Side-chain requirements for a nanobody against a Phycisphaerae nucleotidyltransferase

This site asks a binder to satisfy two kinds of chemistry at once. Acidic side chains, which are costly to bury without polar partners, lie close to aromatic and aliphatic surfaces that favor nonpolar cover.

The target is a Phycisphaerae nucleotidyltransferase, possibly a single domain of it: MVKQELTTRLRTAIEHSPYRPSIKSVAVFGSHLHGTAGPDSDIDVLIDFTPEATIGLLEFIEIQEQLTAALGRKVDLLTPQSLSKYFRNQVLHEAQPVYEA

The starting nanobody is: QVQLVETGGGSVQAGDSLTLSCAASERTSNIRLVGWYRQVPGKEREPVAALYVRGGRTNYADSVEGRFTISRDNAKNTMYLRMSSLKPEDTAVYYCAALLREGPGRFRDYWGQGTQVTVSS

Structure prediction before any mutation:
Amino acid sequence: MVKQELTTRLRTAIEHSPYRPSIKSVAVFGSHLHGTAGPDSDIDVLIDFTPEATIGLLEFIEIQEQLTAALGRKVDLLTPQSLSKYFRNQVLHEAQPVYEA
Amino acid sequence: QVQLVETGGGSVQAGDSLTLSCAASERTSNIRLVGWYRQVPGKEREPVAALYVRGGRTNYADSVEGRFTISRDNAKNTMYLRMSSLKPEDTAVYYCAALLREGPGRFRDYWGQGTQVTVSS
């Protein structure tokens, strides 16, 4: 239940985002997706941008804040490129897809 | 900066158990993932076990599943790797590692110095 609600809200926020043309995929990792998640559970969101995207720090923070507002829980946004090779594959294999362009 | 210190390595016989500890220099809510990696000379570091701090999920390499257990202290300042039914192919330098969020879109991994585990036939 909580996982389905979370996924739906996140997908809807991405689909309505002015940045949607720059977004290739979105997934959630390591977060409580069970119905017992507490109100203080921050959500780690993995976002992958298209090769053509020009997303700077300000735009990145804006996307993070939009997702936070949509979920009512703090979203910590990260990209695959922000991870070292040692963690990237592990995170990508564990991530649960939410949106694909 | 977070410092990670491994202890508990050593030489054991095949079939023995060994527990590695990894103490972090400070407690922080910025840790997202903790894990153990191992490296045999001449090869790349490979993942062994991971604990996703948010949600408590664990993940293991196929070669160690069912034999190794990653856990974290309730104080959230130390993590462990309990290794049972050790095999000679488990011989490696074991590294603890942590993935920390340092700002919007900025993540950094921190590594211990490594501890040797040697398993004799």
């Amino acid at each position: 239940m909580v996982k389905q609600e979370l996924t739906t809200r996140l997908r809807t926020a991405i689909e309505h985002s002015p940045y949607r043309p720059s977004i290739k995929s979105v997934a959630v990792f390591g977060s409580h997706l069970h119905g017992t998640a507490g109100p203080d559970s921050d959500i780690d969101v993995l976002i992958d941008f298209t090769p053509e995207a020009t997303i700077g720090l300000l735009e990145f923070i804006e996307i993070q804040e939009q997702l936070t507002a949509a979920l009512g829980r703090k979203v910590d946004l990260l990209t695959p490129q922000s991870l070292s090779k040692y963690f990237r594959n592990q995170v990508l294999h564990e991530a649960q897809p939410v949106y694909e362009a | 900066q977070v410092q990670l210190v491994e202890t508990g390595g050593g030489s054991v016989q095949a079939g023995d158990s060994l527990t590695l500890s990894c103490a972090a220099s400070e407690r922080t809510s910025n840790i997202r993932l903790v894990g153990w990696y191992r490296q045999v000379p001449g090869k790349e570091r490979e993942p062994v076990a991971a604990l996703y701090v948010r949600g408590g999920r664990t993940n293991y390499a196929d070669s160690v599943e069912g034999r190794f257990t990653i856990s974290r202290d309730n104080a959230k300042n130390t993590m462990y790797l309990r290794m049972s039914s050790l095999k000679p192919e488990d011989t490696a330098v074991y590294y603890c590692a942590a993935l920390l969020r340092e700002g919007p879109g900025r993540f950094r991994d921190y590594w211990g110095q490594g501890t040797q585990v040697t398993v004799s036939s």

All structures and outcomes are computed, and none has been checked by experiment. Residues are numbered sequentially along each chain, not by an antibody scheme. Each candidate is compared with the parent sequence, the best design up to that point.

The first candidate has tryptophan in place of Tyr52 (CDR2) and arginine in place of Ala97 (CDR3). Tyr52 lies against target Phe29 and Glu94 and hydrogen-bonds to the Gln90 backbone, while Ala97 touches target Phe87. Predicted affinity is much lower, and no reliable binding arrangement emerges. Either larger side chain could crowd the interface.

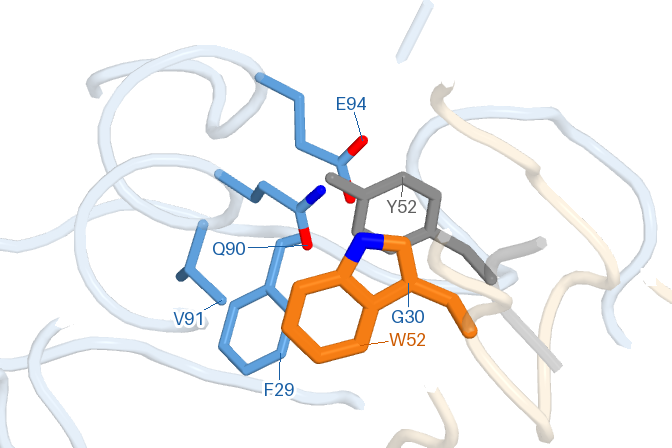
Tryptophan in place of Tyr52 near target Phe29, Gln90 and Glu94, with the old side chain gray, the new one orange and target residues blue. Only one of the repeated predictions is pictured each time, with dashes for its possible hydrogen bonds; the text goes by what most predictions agree on, which may be fewer bonds.

Next, tryptophan replaces Asn59 (CDR2), a hydrogen-bond partner of target Glu94, and glutamate replaces Ala97 beside target Phe87. Predicted affinity again falls sharply, with no dependable model of the complex. Both candidates put a long, charged side chain at position 97, which may suit the neighboring ring poorly, although neither isolates that mutation.

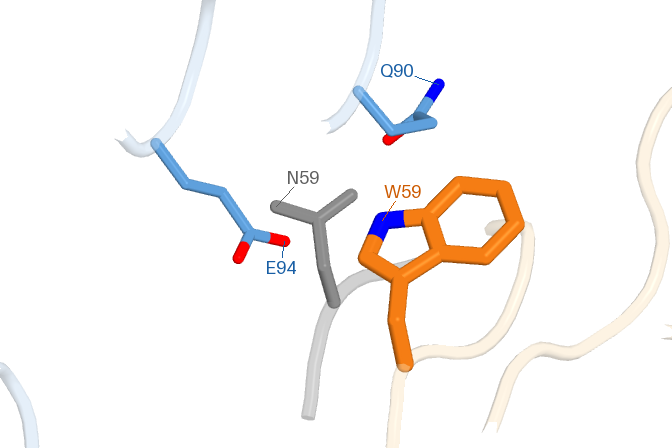
Tryptophan in place of Asn59, with target Gln90 and Glu94.

The third candidate carries isoleucine in place of Gly105 (CDR3), which only grazes target Phe60, Leu77 and Ser82. Its predicted affinity is lower, even though the isoleucine reaches target Leu57 and Phe60. The loop may depend on glycine's flexibility or small size.

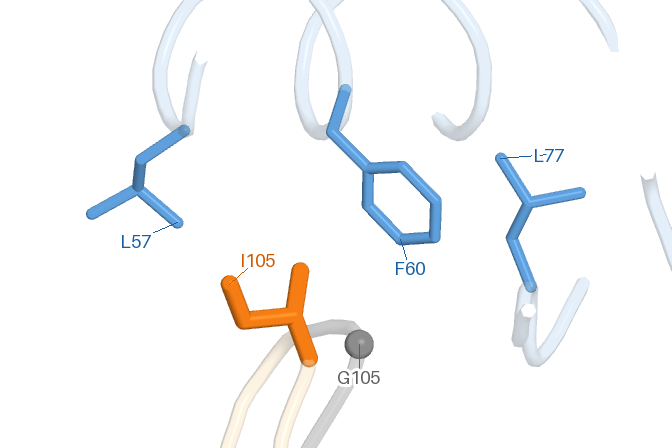
Isoleucine in place of Gly105, with target Leu57, Phe60 and Leu77.

Methionine in place of Leu33 (CDR1), which rests on target Phe87, leaves predicted affinity essentially unchanged. The methionine keeps that contact and adds target Gln90, suggesting some latitude among nonpolar side chains here. The parent sequence stays as it is.

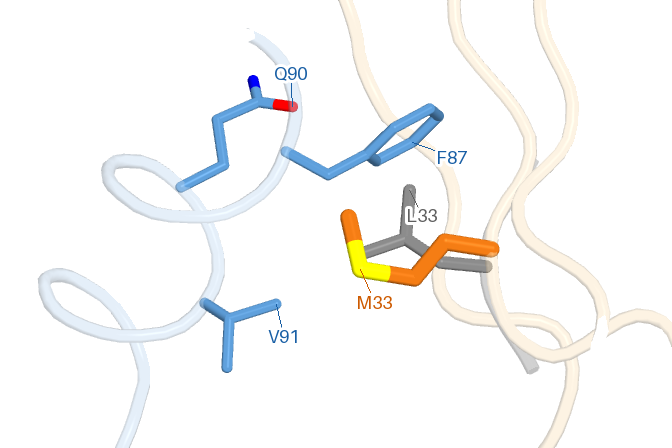
Methionine in place of Leu33, with target Phe87, Gln90 and Val91.

Arg101 (CDR3) forms a salt bridge with target Asp76 but also lies near the like-charged Lys74. With serine in its place, predicted affinity is lower. Serine makes no lasting target contact, so the salt bridge appears to be worth more than the repulsion costs.

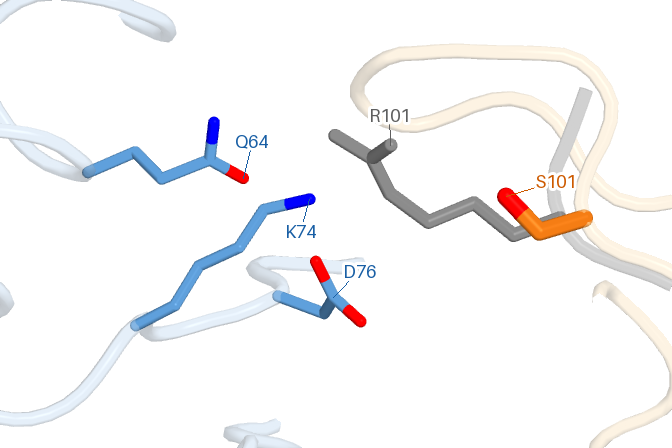
Serine in place of Arg101, with target Gln64, Lys74 and Asp76.

The sixth candidate puts tyrosine in place of Arg57 (CDR2), the salt-bridge partner of target Glu94. Predicted affinity is far lower. The ring settles on target His34 and Thr36, while binder Arg32 loses its bridge to target Asp44 and binder Tyr37 leaves target Tyr86. The original charge pair may help hold the whole nanobody in position.

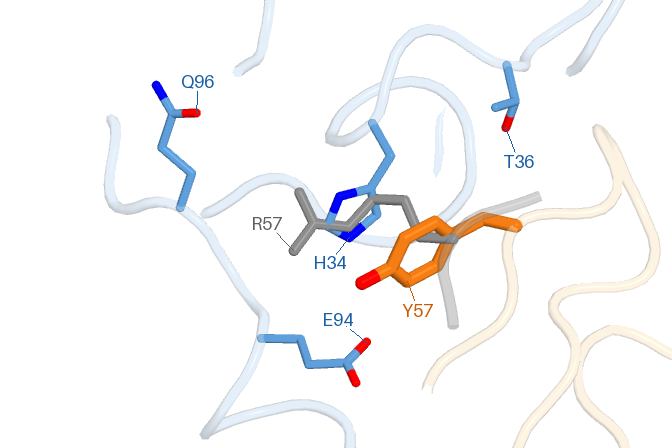
Tyrosine in place of Arg57, with target His34, Thr36 and Glu94.

The following candidate combines phenylalanine in place of Leu33, on target Phe87, with leucine in place of Arg54 (CDR2), which pairs with target Asp42, Asp44 and Asp76. Predicted affinity is about the same, and neither mutation is kept. Phe33 spreads across target Phe29, Phe87, Gln90, Val91 and Glu94, whereas Leu54 makes only a backbone hydrogen bond to target Ser31. Broader packing may offset the lost salt bridges.

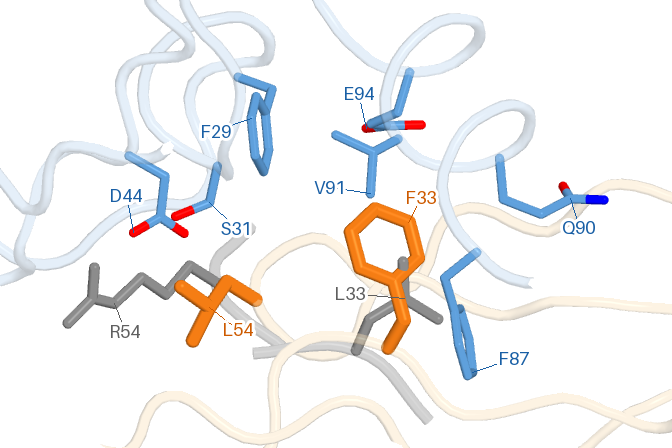
Leucine in place of Arg54 and phenylalanine in place of Leu33, with target Phe29, Ser31, Asp44 and Phe87.

Phenylalanine in place of Arg57, the partner of target Glu94, is then paired with isoleucine in place of Phe107 (CDR3), which covers target Leu78 and Leu83. Predicted affinity drops steeply, and the complex cannot be modelled with confidence. Losing the charge at position 57 could suffice, given the tyrosine result, but Ile107 may contribute.

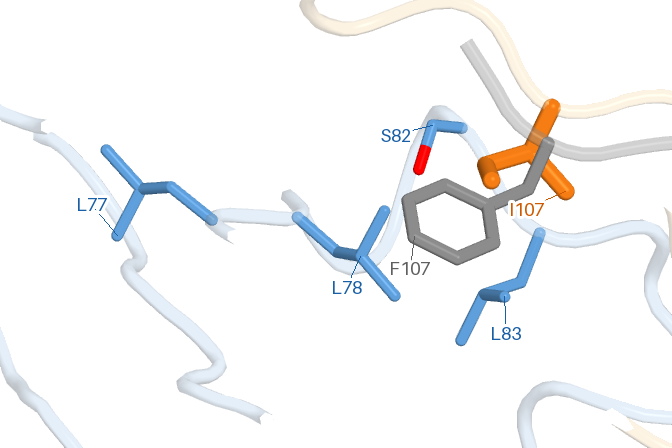
Isoleucine in place of Phe107, with target Leu77, Leu78, Ser82 and Leu83.

The ninth candidate has lysine in place of Arg32 (CDR1), which bridges target Asp44 and Asp76, and arginine in place of Tyr52, beside target Phe29, Gln90 and Glu94. Predicted affinity is lower. Lys32 retains both bridges and Arg52 forms one with target Glu94, but binder Arg54 loses target Asp44. The new charge pair may not repay that loss or the missing ring.

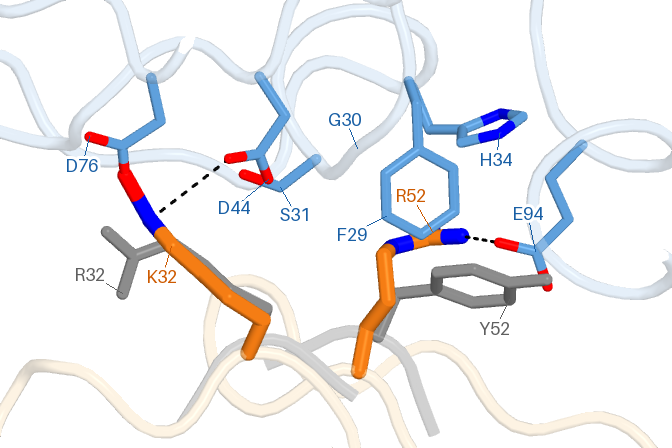
Arginine in place of Tyr52 and lysine in place of Arg32, with target Phe29, Asp44, Asp76 and Glu94.

Isoleucine in place of Leu33, on target Phe87, comes next, with tyrosine in place of Phe107, on target Leu78 and Leu83. Predicted affinity is higher, and this becomes the parent sequence. Ile33 adds target Phe29, while Tyr107 keeps both leucines and hydrogen-bonds to target Asp44. Tyrosine plausibly suits this boundary between nonpolar and acidic surface, though either mutation could account for the gain.

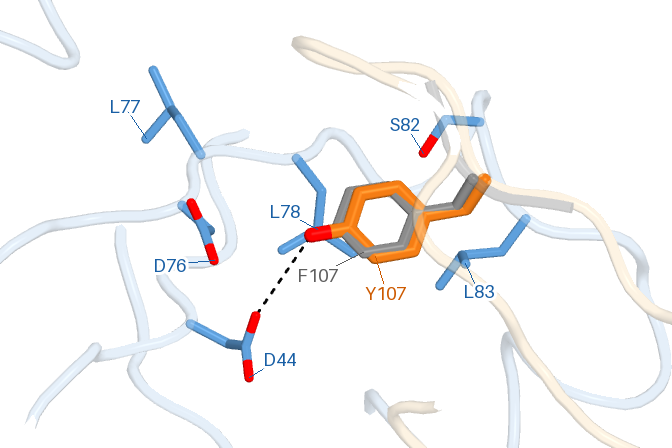
Tyrosine in place of Phe107, with target Asp44, Leu78 and Leu83.

The eleventh candidate has leucine in place of Ile33, which touches target Phe29 and Phe87, and glutamate in place of Ala98 (CDR3), at the fringe of Phe87. Predicted affinity declines. Leu33 trades target Phe29 for Gln90, Glu98 gains no contact, and binder Tyr52 loses its backbone hydrogen bond to Gln90. Altered packing or the unpaired charge could be responsible.

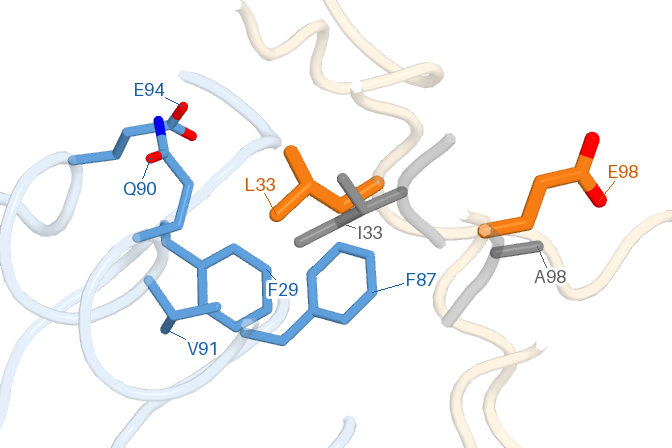
Leucine in place of Ile33 and glutamate in place of Ala98, with target Phe29, Phe87 and Gln90.

Leucine then replaces Gly55 (CDR2), which skims target Ser31 and His32, and proline replaces Asp109 (CDR3), which hydrogen-bonds to target Ser84 and touches Phe87. Predicted affinity is much lower, with no credible placement on the target. Proline cannot make that side-chain bond and may distort the loop, although leucine could also fit poorly.

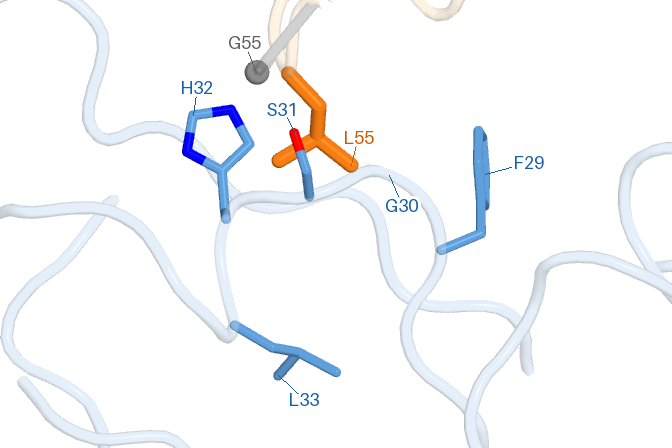
Leucine in place of Gly55, overlaid on the parent's pose, with target Gly30, Ser31 and His32.

Another candidate has alanine in place of Gly56 (CDR2), which has no stable target contact, and leucine in place of Tyr107, which meets target Asp44, Leu78 and Leu83. The result is lower predicted affinity. Ala56 still makes no steady contact, and Leu107 keeps the leucines but cannot bond to Asp44. This is consistent with a useful tyrosine hydroxyl, though alanine may also affect the loop's shape.

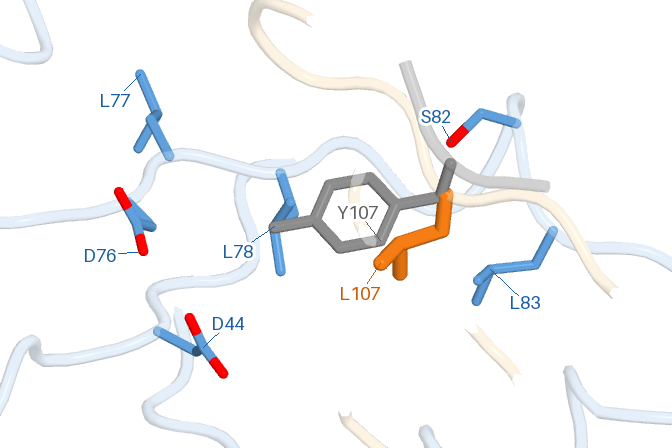
Leucine in place of Tyr107, with target Asp44, Leu78 and Leu83.

Phenylalanine in place of Tyr52 removes the hydroxyl from a residue that contacts target Phe29, Gly30 and Glu94 and hydrogen-bonds to the Gln90 backbone. Predicted affinity rises, and the mutation joins the parent sequence. The ring now also lies against target Gln90 and Val91, while binder Ile33 loses target Phe29. Close packing by a compact nonpolar ring seems to matter more than the hydrogen bond, which also fits the tryptophan and arginine candidates.

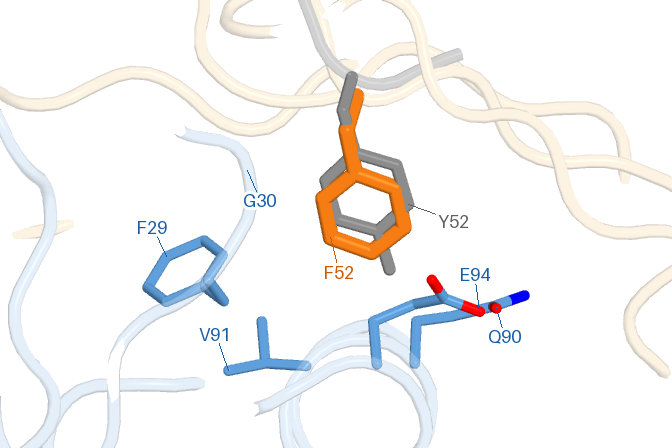
Phenylalanine in place of Tyr52, with target Phe29, Gly30, Gln90, Val91 and Glu94.

The fifteenth candidate has valine in place of Gly55, at the edge of target Gly30, Ser31 and His32, and isoleucine in place of Pro104 (CDR3), which touches target Ile61. Predicted affinity is higher, and both mutations are carried forward. Val55 nestles against all three loop residues, and Ile104 covers target Phe60 as well as Ile61. Binder Arg54 exchanges its salt bridge with target Asp42 for a hydrogen bond to that residue's backbone. Added packing at either position may explain the gain, and position 55 evidently has room for a small side chain.

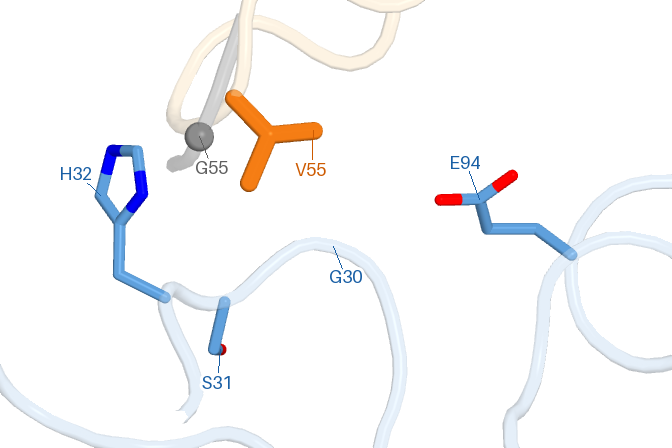
Valine in place of Gly55, with target Gly30, Ser31 and His32.

Valine in place of Leu99 (CDR3), which spans target Leu83 and Phe87, is combined with tyrosine in place of Gly105, near target Phe60, Leu77 and Ser82. Predicted affinity is lower. Val99 no longer reaches Leu83, and although Tyr105 meets target Leu57 and Phe60, binder Ile104 loses Phe60. As with isoleucine, bulk at position 105 may disturb the loop, and the shorter Val99 may add to the cost.

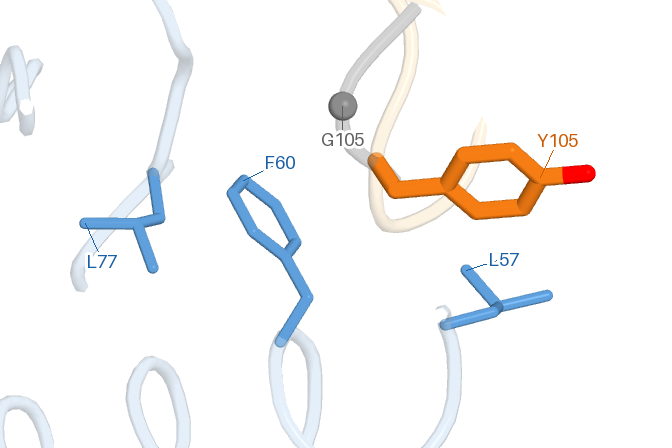
Tyrosine in place of Gly105, with target Leu57, Phe60 and Leu77.

The best design overall is the fifteenth candidate, which differs from the start at Ile33, Phe52, Val55, Ile104 and Tyr107. Its interface is modelled with confidence, and its predicted affinity is far higher than that of the starting nanobody.

Its sequence is: QVQLVETGGGSVQAGDSLTLSCAASERTSNIRIVGWYRQVPGKEREPVAALFVRVGRTNYADSVEGRFTISRDNAKNTMYLRMSSLKPEDTAVYYCAALLREGIGRYRDYWGQGTQVTVSS

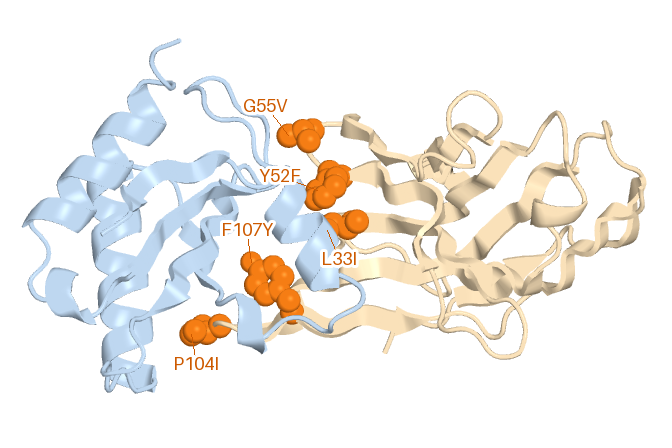
The final complex, with the target pale blue, the binder pale orange and side chains that differ from the start as orange spheres.

The predictions favor positive charge opposite the target's acids: binder Arg57 at Glu94, Arg101 at Asp76, and Arg32 and Arg54 around Asp44, although Arg54 may be replaceable when packing improves elsewhere. Binder Tyr107 suits the point where target Asp44 meets Leu78 and Leu83. Elsewhere the models prefer fitted nonpolar side chains, with binder Phe52 against target Phe29 and Gln90, Ile33, Ala97 and Leu99 around target Phe87, Val55 on the target's Gly30 to His32 loop, and Ile104 on target Phe60 and Ile61. Further contacts persist from the start, with binder Tyr37 and Trp111 on target Tyr86, binder Glu44 at target Lys85, and binder Asp109 at target Ser84.

The predictions disfavor trading Arg57 for an aromatic residue, Arg101 for serine, or Gly105 for a bulky side chain. Charge at position 97 and proline at 109 also look unfavorable, though each appears only alongside another mutation.